# Designing a nanobody against a carboxypeptidase regulatory-like domain

The target is a carboxypeptidase regulatory-like domain-containing protein from Pirellulaceae.

Target sequence: MNRIWQSALALSAIACALWCGGCGSSEPPTGQVAGKVTYQGEPVTKGVVTFVNSETGIGASSELDSSGAYRIESVRAGDYQVAIQPPSAPSPEEMAEGAKAEKSPIPAKYHDPQASGLTATVNEGANTADFDVQ

Starting nanobody, numbered sequentially like the target: QVQLVESGGGLVRTGGSLRLSCAASGSNSRIYSAKWYRQAPGLQREWIATIFSKGLVVYASSVEGRFTGSRENEETVYLYLNNLEPEDTAVYYCEVLDYDDYIRYWGQGTQVTVSS

Here is the predicted structure of the unmutated complex.
Amino acid sequence: MNRIWQSALALSAIACALWCGGCGSSEPPTGQVAGKVTYQGEPVTKGVVTFVNSETGIGASSELDSSGAYRIESVRAGDYQVAIQPPSAPSPEEMAEGAKAEKSPIPAKYHDPQASGLTATVNEGANTADFDVQ
Amino acid sequence: QVQLVESGGGLVRTGGSLRLSCAASGSNSRIYSAKWYRQAPGLQREWIATIFSKGLVVYASSVEGRFTGSRENEETVYLYLNNLEPEDTAVYYCEVLDYDDYIRYWGQGTQVTVSS
């Protein structure tokens, strides 16, 4: 009276082993990037750090904080040209309430990745990229 | 003073395409560089692309191969949205850096809605 249902459970385990071919495709390696930006030795506390891979057109950007630091959580591994652009404007709502956009404290050549002379290499995992601009 | 007008948003089906434009107006308004952002309800503003002063464009990896930025001239930039998905539904903003004062200005945004 105990032989009806025990054979059906053994066949289910075989089907799971055959499906592994599609899981590993197409996620490029990425790293985290953190760093600081200084201008003539002083922290740049207002700006946007932008990483550009001119061969792929893929990049990443982050705001500078009040200490001149930035962090980007996910950047594809590779070689980058870097720009340090003027800070983002306050939100449209904040500007309607009287907040004002600010100028960048650094020379304009640093706002264009092809003129800045700034570069970084991003590897998988943690990366540090500091920029001291003149 | 620079005034920015985004346009080209609307309702589109999944797989559809739109062209957004951001045009600067006002006396002597010229776009030094432009950024495209989007914001879905309840989410933080997401950077999508930067169009640099000489026309180089960089994209966030989240839109790779689907979105294309371009500069028509010193007064107008575009964002081409292709292969749209419901997850692309958001208000799309341009933020420009003006040539004359090097101050950033926001547009008012244009709604993109992607239906199934």

All structures and binding changes here come from a model's predictions of each variant's interface, and none has been measured.

## 1. V57S

The binder's V57, in CDR2, only grazes target G57. After V57S, how well does the nanobody bind?

Probably about as well as before. Serine grazes the same glycine, suggesting that this side chain contributes little. The starting design remains the incumbent, the best so far.

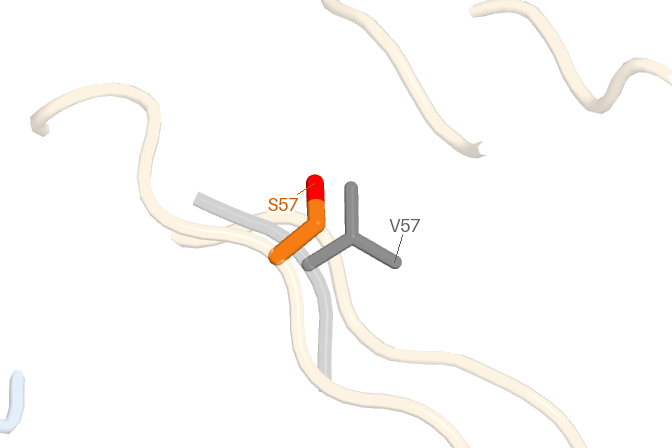
V57S, with no target residue near enough to draw; close-ups show old side chains gray, new ones orange and target residues blue. Throughout, dashed lines are the polar contacts of just the one model drawn; the text goes by what most predictions agree on, which may be fewer bonds.

## 2. Y32F

In CDR1, Y32 brushes the target's helical A108 and H111. What verdict describes the predicted effect of Y32F on binding?

Improvement. Phenylalanine settles against H111, perhaps because a ring without a hydroxyl is easier to tuck in. The swap is carried forward.

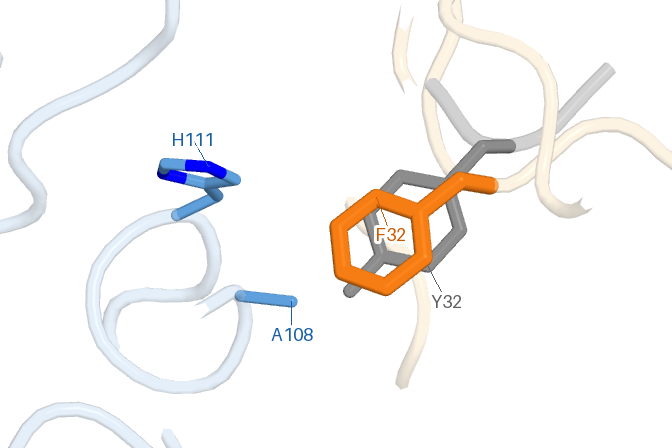
Y32F beside target A108 and H111.

## 3. F52Y

The CDR2 residue F52 lies against target V52, Q85, D112 and P113. Would the binder bind better or worse after F52Y?

Far worse, the model predicts. Tyrosine loses Q85, and the binder's K54 loses D112 and A115. The site may have no room for a hydroxyl, forcing the loop to shift. F52 stays.

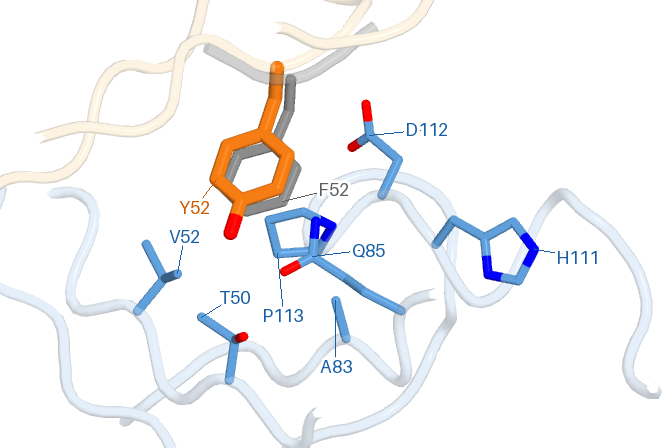
F52Y among target V52, Q85, D112 and P113.

## 4. K54N

The binder's K54 hydrogen-bonds through its backbone to target D112 and rests against D112, Q114 and A115. How does K54N change affinity?

It probably lowers it. Asparagine keeps only a hydrogen bond to Q114, while the binder's F32 and F52 also lose contacts. Lysine's long chain may help seat the loop, and the incumbent keeps it.

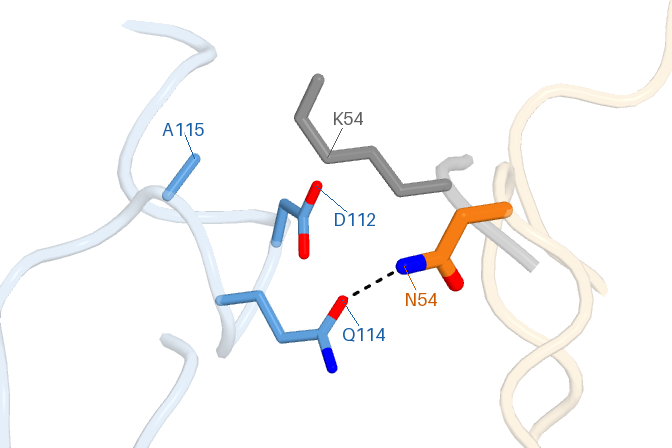
K54N beside target D112, Q114 and A115.

## 5. F52I

Isoleucine offers a branched hydrocarbon in place of the ring that meets target V52, Q85, D112 and P113. Is F52I an upgrade over the incumbent?

No, it is a large predicted downgrade. Isoleucine reaches only P113, and the binder's S53 and K54 lose their backbone hydrogen bonds to D112. Hydrophobicity alone seems insufficient without the ring's shape, so the swap is dropped.

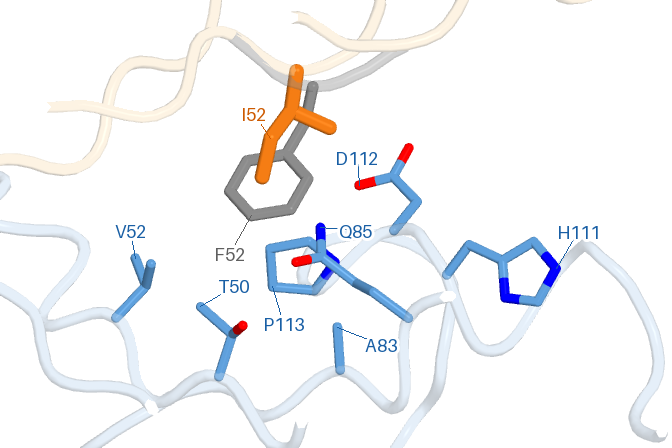
F52I among target V52, Q85, D112 and P113.

## 6. L56Y

In CDR2, L56 nestles against target V52, P113 and Q114, with a backbone hydrogen bond to Q114. After L56Y, how well does the nanobody bind?

Probably less well. Tyrosine merely leans on Q114, and the binder's F52 and S53 lose contacts with D112. A rigid ring may fit this spot less snugly than leucine, which stays.

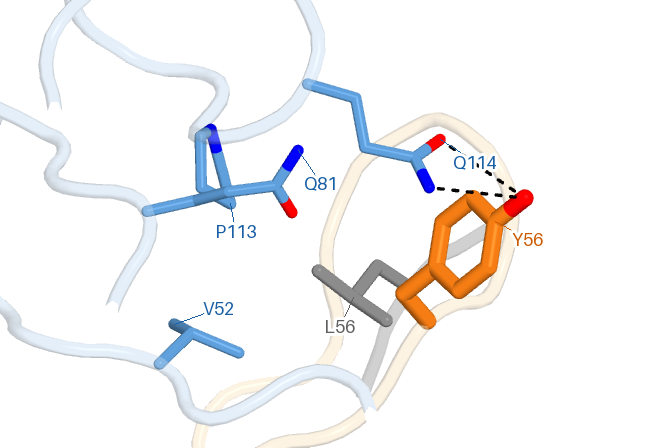
L56Y near target V52, P113 and Q114.

## 7. Y102F

The CDR3 residue Y102 rests on target A108. What change in binding is expected from Y102F?

None. Phenylalanine makes the same contact, so the hydroxyl appears dispensable. The incumbent is unchanged.

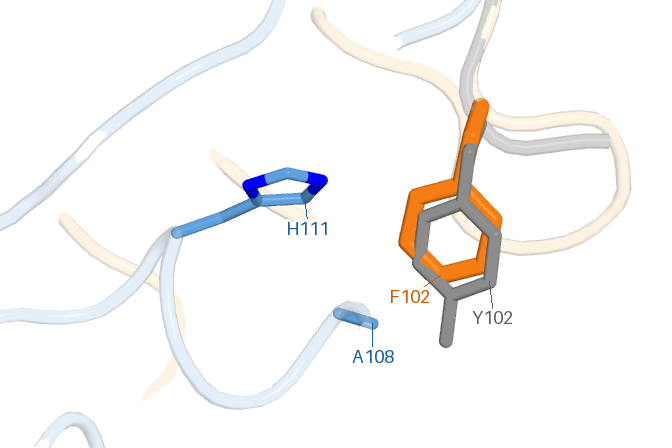
Y102F beside target A108 and H111.

## 8. T50L and L56H

The binder's T50 skims target Q85, while L56 covers target V52, P113 and Q114. Would binding be better or worse with both T50L and L56H?

Much worse, by prediction. L50 makes only faint contact with target T50 and Q85. H56 hydrogen-bonds to Q114 but leaves V52 and P113, and the binder's F52 loses V52 and Q85. This echoes L56Y, though either swap could be responsible. Neither is kept.

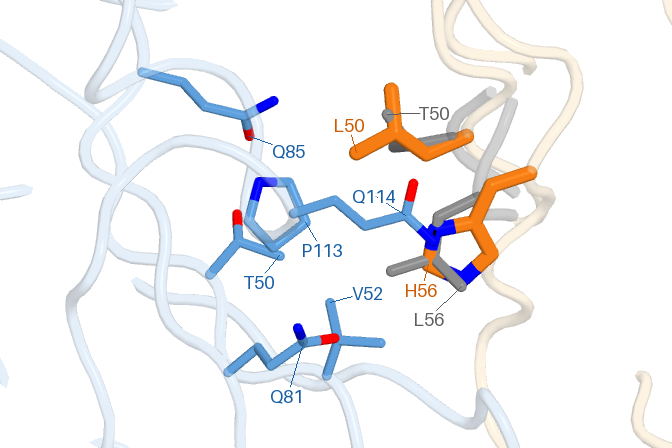
T50L and L56H near target T50, V52, Q85, P113 and Q114.

## 9. F52H and Y59Q

F52 spans target V52, Q85, D112 and P113, and the binder's Y59 pairs backbone to backbone with target G57 and G59. How do F52H and Y59Q together change affinity?

They probably lower it sharply. Q59 preserves the backbone pairing, but H52 retains only P113. The smaller, more polar ring is the likelier cause, although the swaps are not separated. The incumbent stands.

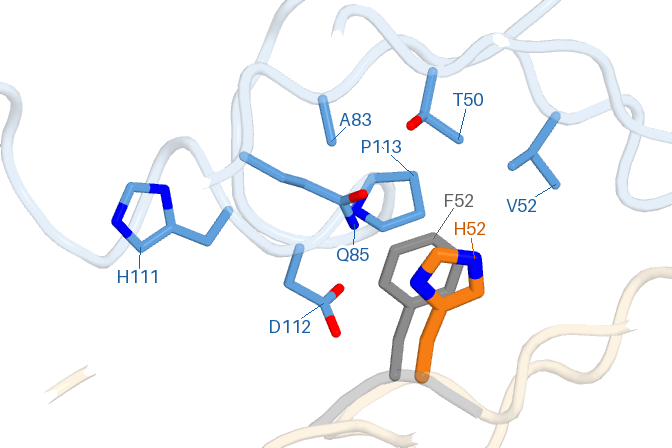
F52H among target V52, Q85, D112 and P113.

## 10. G55T

G55, in CDR2, sits just within reach of target Q114. Is G55T an upgrade for binding?

No, it is a predicted downgrade. Threonine finds no lasting contact, and the binder's F52 and S53 lose D112, despite gains elsewhere. A side chain branched so near the backbone may strain the loop. Glycine stays.

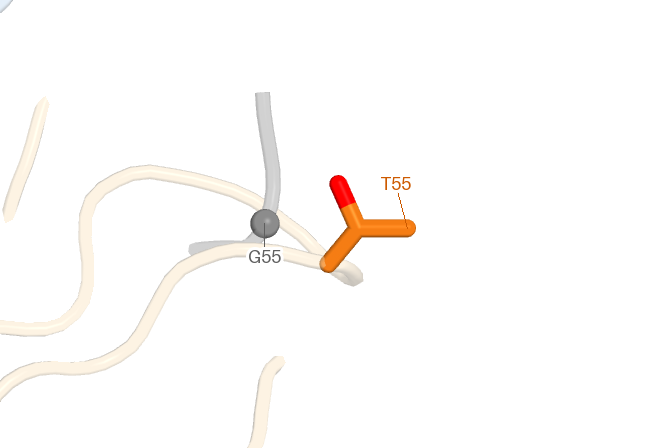
G55T, with the old binder laid onto the new pose and no target residue near enough to draw.

## 11. G55P

Proline would put a rigid ring where the binder's flexible G55 brushes target Q114. After G55P, how well does the nanobody bind?

Probably less well. Proline has no stable target contact, and F52 and S53 again lose contacts with D112. Restricting the backbone plausibly disturbs these neighbors, and the swap is discarded.

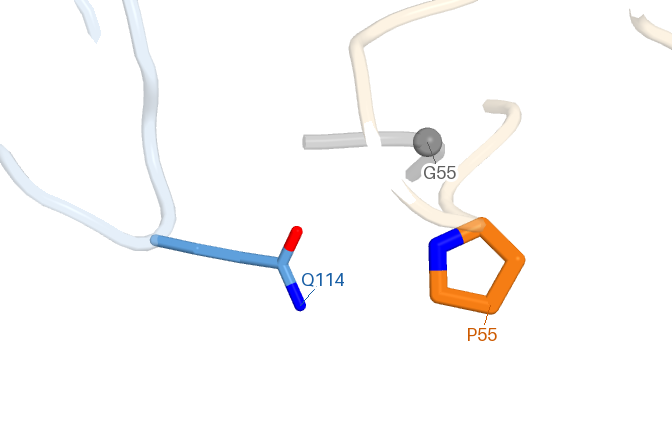
G55P near target Q114.

## 12. K54S

K54 lies along target D112, Q114 and A115, its backbone bonded to D112. Which word sums up the predicted effect of K54S on binding?

Decline. Serine keeps the backbone bond and adds hydrogen bonds to D112 and Q114, but A115 is lost, as is the backbone bond from the binder's L56 to Q114. As with asparagine, short polar contacts apparently cannot replace lysine's reach. K54 stays.

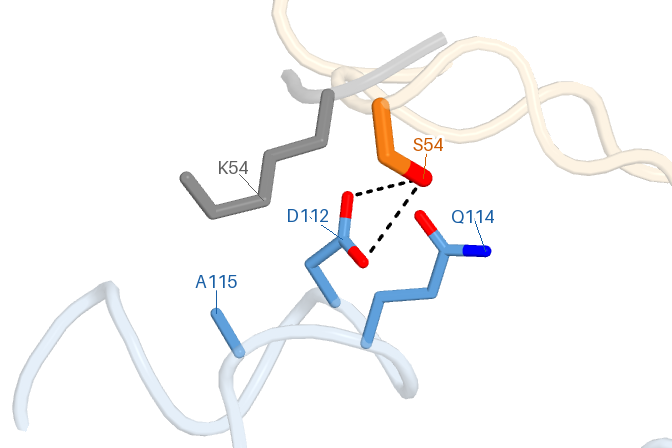
K54S beside target D112, Q114 and A115.

## 13. F52P and L97F

F52 contacts target V52, Q85, D112 and P113, while L97 in CDR3 lies against target P86. Would the binder fare better or worse after F52P and L97F?

Far worse, according to the model, which cannot place this variant reliably enough to describe its contacts. Losing the F52 ring would fit the earlier results, but L97F cannot be judged separately. Both are dropped.

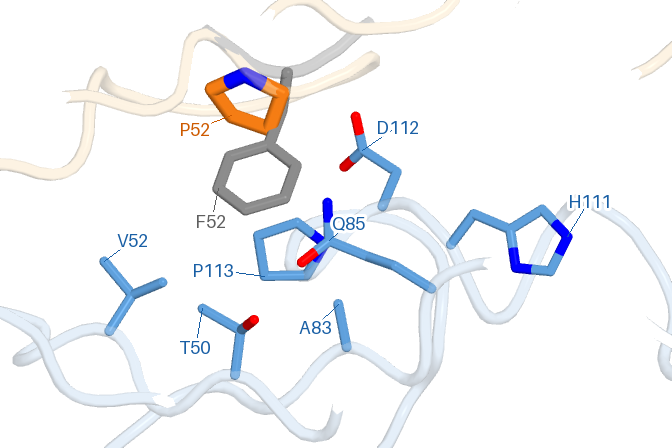
F52P near target V52, Q85, D112 and P113, with the variant laid onto the earlier design's pose.

## 14. R104W

In CDR3, R104 hydrogen-bonds to the backbone of target P86 and P87 and touches S88 and A89. How does R104W change affinity?

It probably raises it. Tryptophan keeps a hydrogen bond to the P86 backbone and spreads across Q85, P86, S88 and A89. The binder's S33 and Y37 gain hydrogen bonds to Q85 and S88, although its W106 loses P90 and P92. A broad ring with a hydrogen-bond donor seems to suit this uncharged, proline-rich stretch. The variant becomes the incumbent.

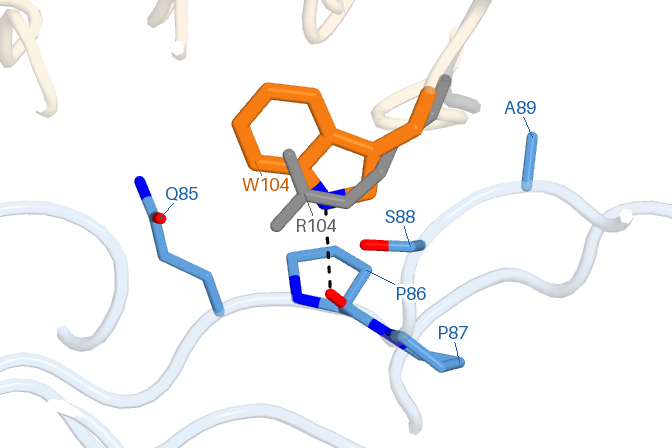
R104W along target Q85, P86, P87, S88 and A89.

## 15. F32I and V58A

The binder's F32 rests on target H111, and its V58 on target V52 and G59. Are F32I and V58A together an upgrade?

Yes, a predicted upgrade. I32 has no persistent target contact and A58 keeps only V52, yet the binder's K35 gains a hydrogen bond to S88 and its framework W47 gains A60 and S61. Smaller side chains may let the surfaces settle differently, but neither swap can take the credit alone. Both are carried forward, so a ring at position 32 is evidently not essential.

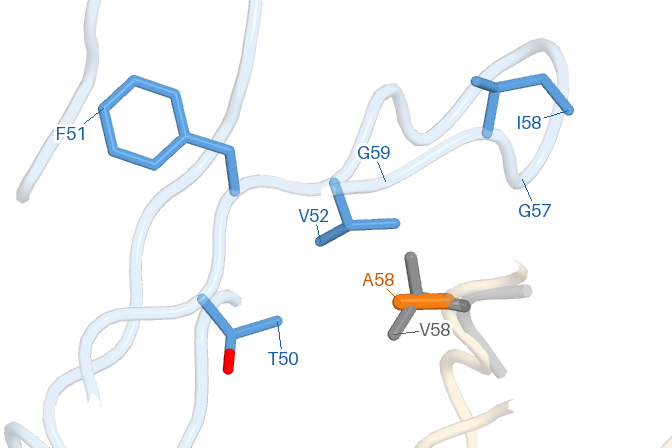
V58A near target V52, G57, I58 and G59.

## 16. G55N

In the new incumbent, G55 still only grazes target Q114. After G55N, how well does the nanobody bind?

Probably about as well as before. Asparagine makes no regular contact, and the binder's K54 and L56 loosen their hold on A115 and Q114. Asparagine often adopts backbone angles typical of glycine, which may explain why it is tolerated where threonine and proline are not. The incumbent keeps G55.

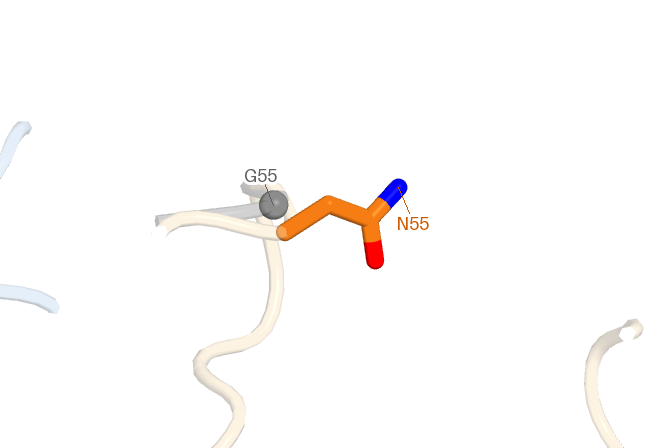
G55N, with no target residue near enough to draw.

## 17. K35Y

The binder's K35 hydrogen-bonds to target S88. What verdict fits the expected effect of K35Y on binding?

Decline. Tyrosine lies against Q85 and hydrogen-bonds to it, giving up S88. The flexible lysine's link to that loop may be worth more than the replacement, and K35 stays.

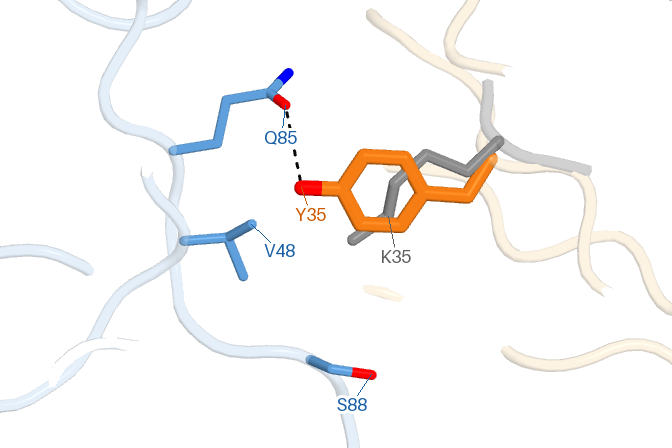
K35Y near target V48, Q85 and S88.

## 18. S53K and Y59N

The binder's S53 hydrogen-bonds to target D112 through both backbone and side chain. Its Y59 pairs with the backbone of target G57 and G59 and leans on G57. Would binding be better or worse after S53K and Y59N?

Neither, it is predicted to be similar. K53 keeps only the backbone bond to D112, while N59 preserves the pairing and adds a hydrogen bond to the G57 backbone. Both positions may work mainly through their backbones, though opposing effects could cancel. The incumbent stands.

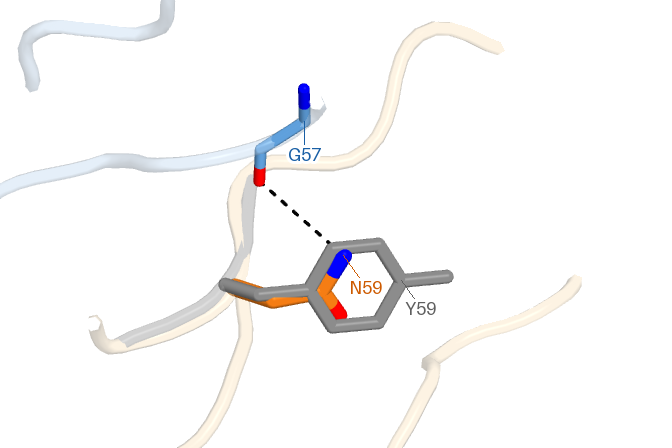
Y59N beside target G57.

## What this target wants

The best design is variant 15, which differs from the start by Y32I, V58A and R104W. It is predicted to bind far better, with a confidently modelled interface.

Final sequence: QVQLVESGGGLVRTGGSLRLSCAASGSNSRIISAKWYRQAPGLQREWIATIFSKGLVAYASSVEGRFTGSRENEETVYLYLNNLEPEDTAVYYCEVLDYDDYIWYWGQGTQVTVSS

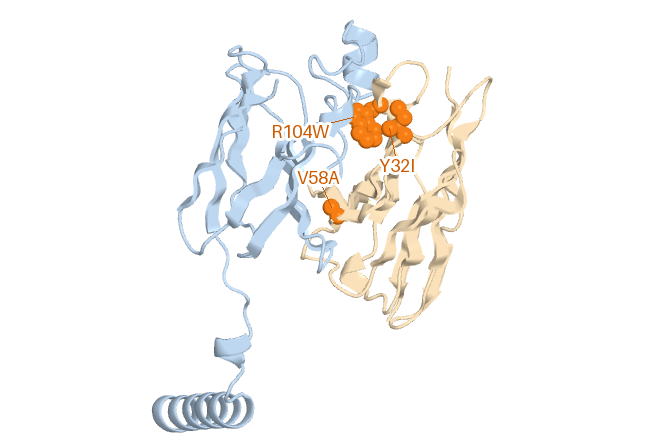
The whole final complex, with the target pale blue, the binder pale orange and side chains that differ from the start as orange spheres.

In CDR2, the predictions favor phenylalanine at 52, against target T50, A83, Q85, D112 and P113. Every variant replacing it does far worse, even with tyrosine. They also favor a long lysine at 54 along target D112, Q114 and A115, and leucine at 56 over V52 and P113. Backbone hydrogen bonds from binder positions 53, 54 and 56 to D112 and Q114, and from 59 to G57 and G59, appear to hold this region in place.

Along the target's Q85–A89 stretch, the predictions favor tryptophan at 104 and lysine at 35, accompanied by the binder's S33, E95, L97 and W106. Framework W47 covers target G59 to S61, and the binder's E64 forms a salt bridge with target R76. These accompanying and framework residues are not tested individually.

Isoleucine at 32 and alanine at 58 are favored as a pair, while serine at 57, phenylalanine at 102 and asparagine at 55 look neutral. The predictions argue against short polar residues at 54, threonine or proline at 55, and tyrosine at 35 or 56, and above all against disturbing F52.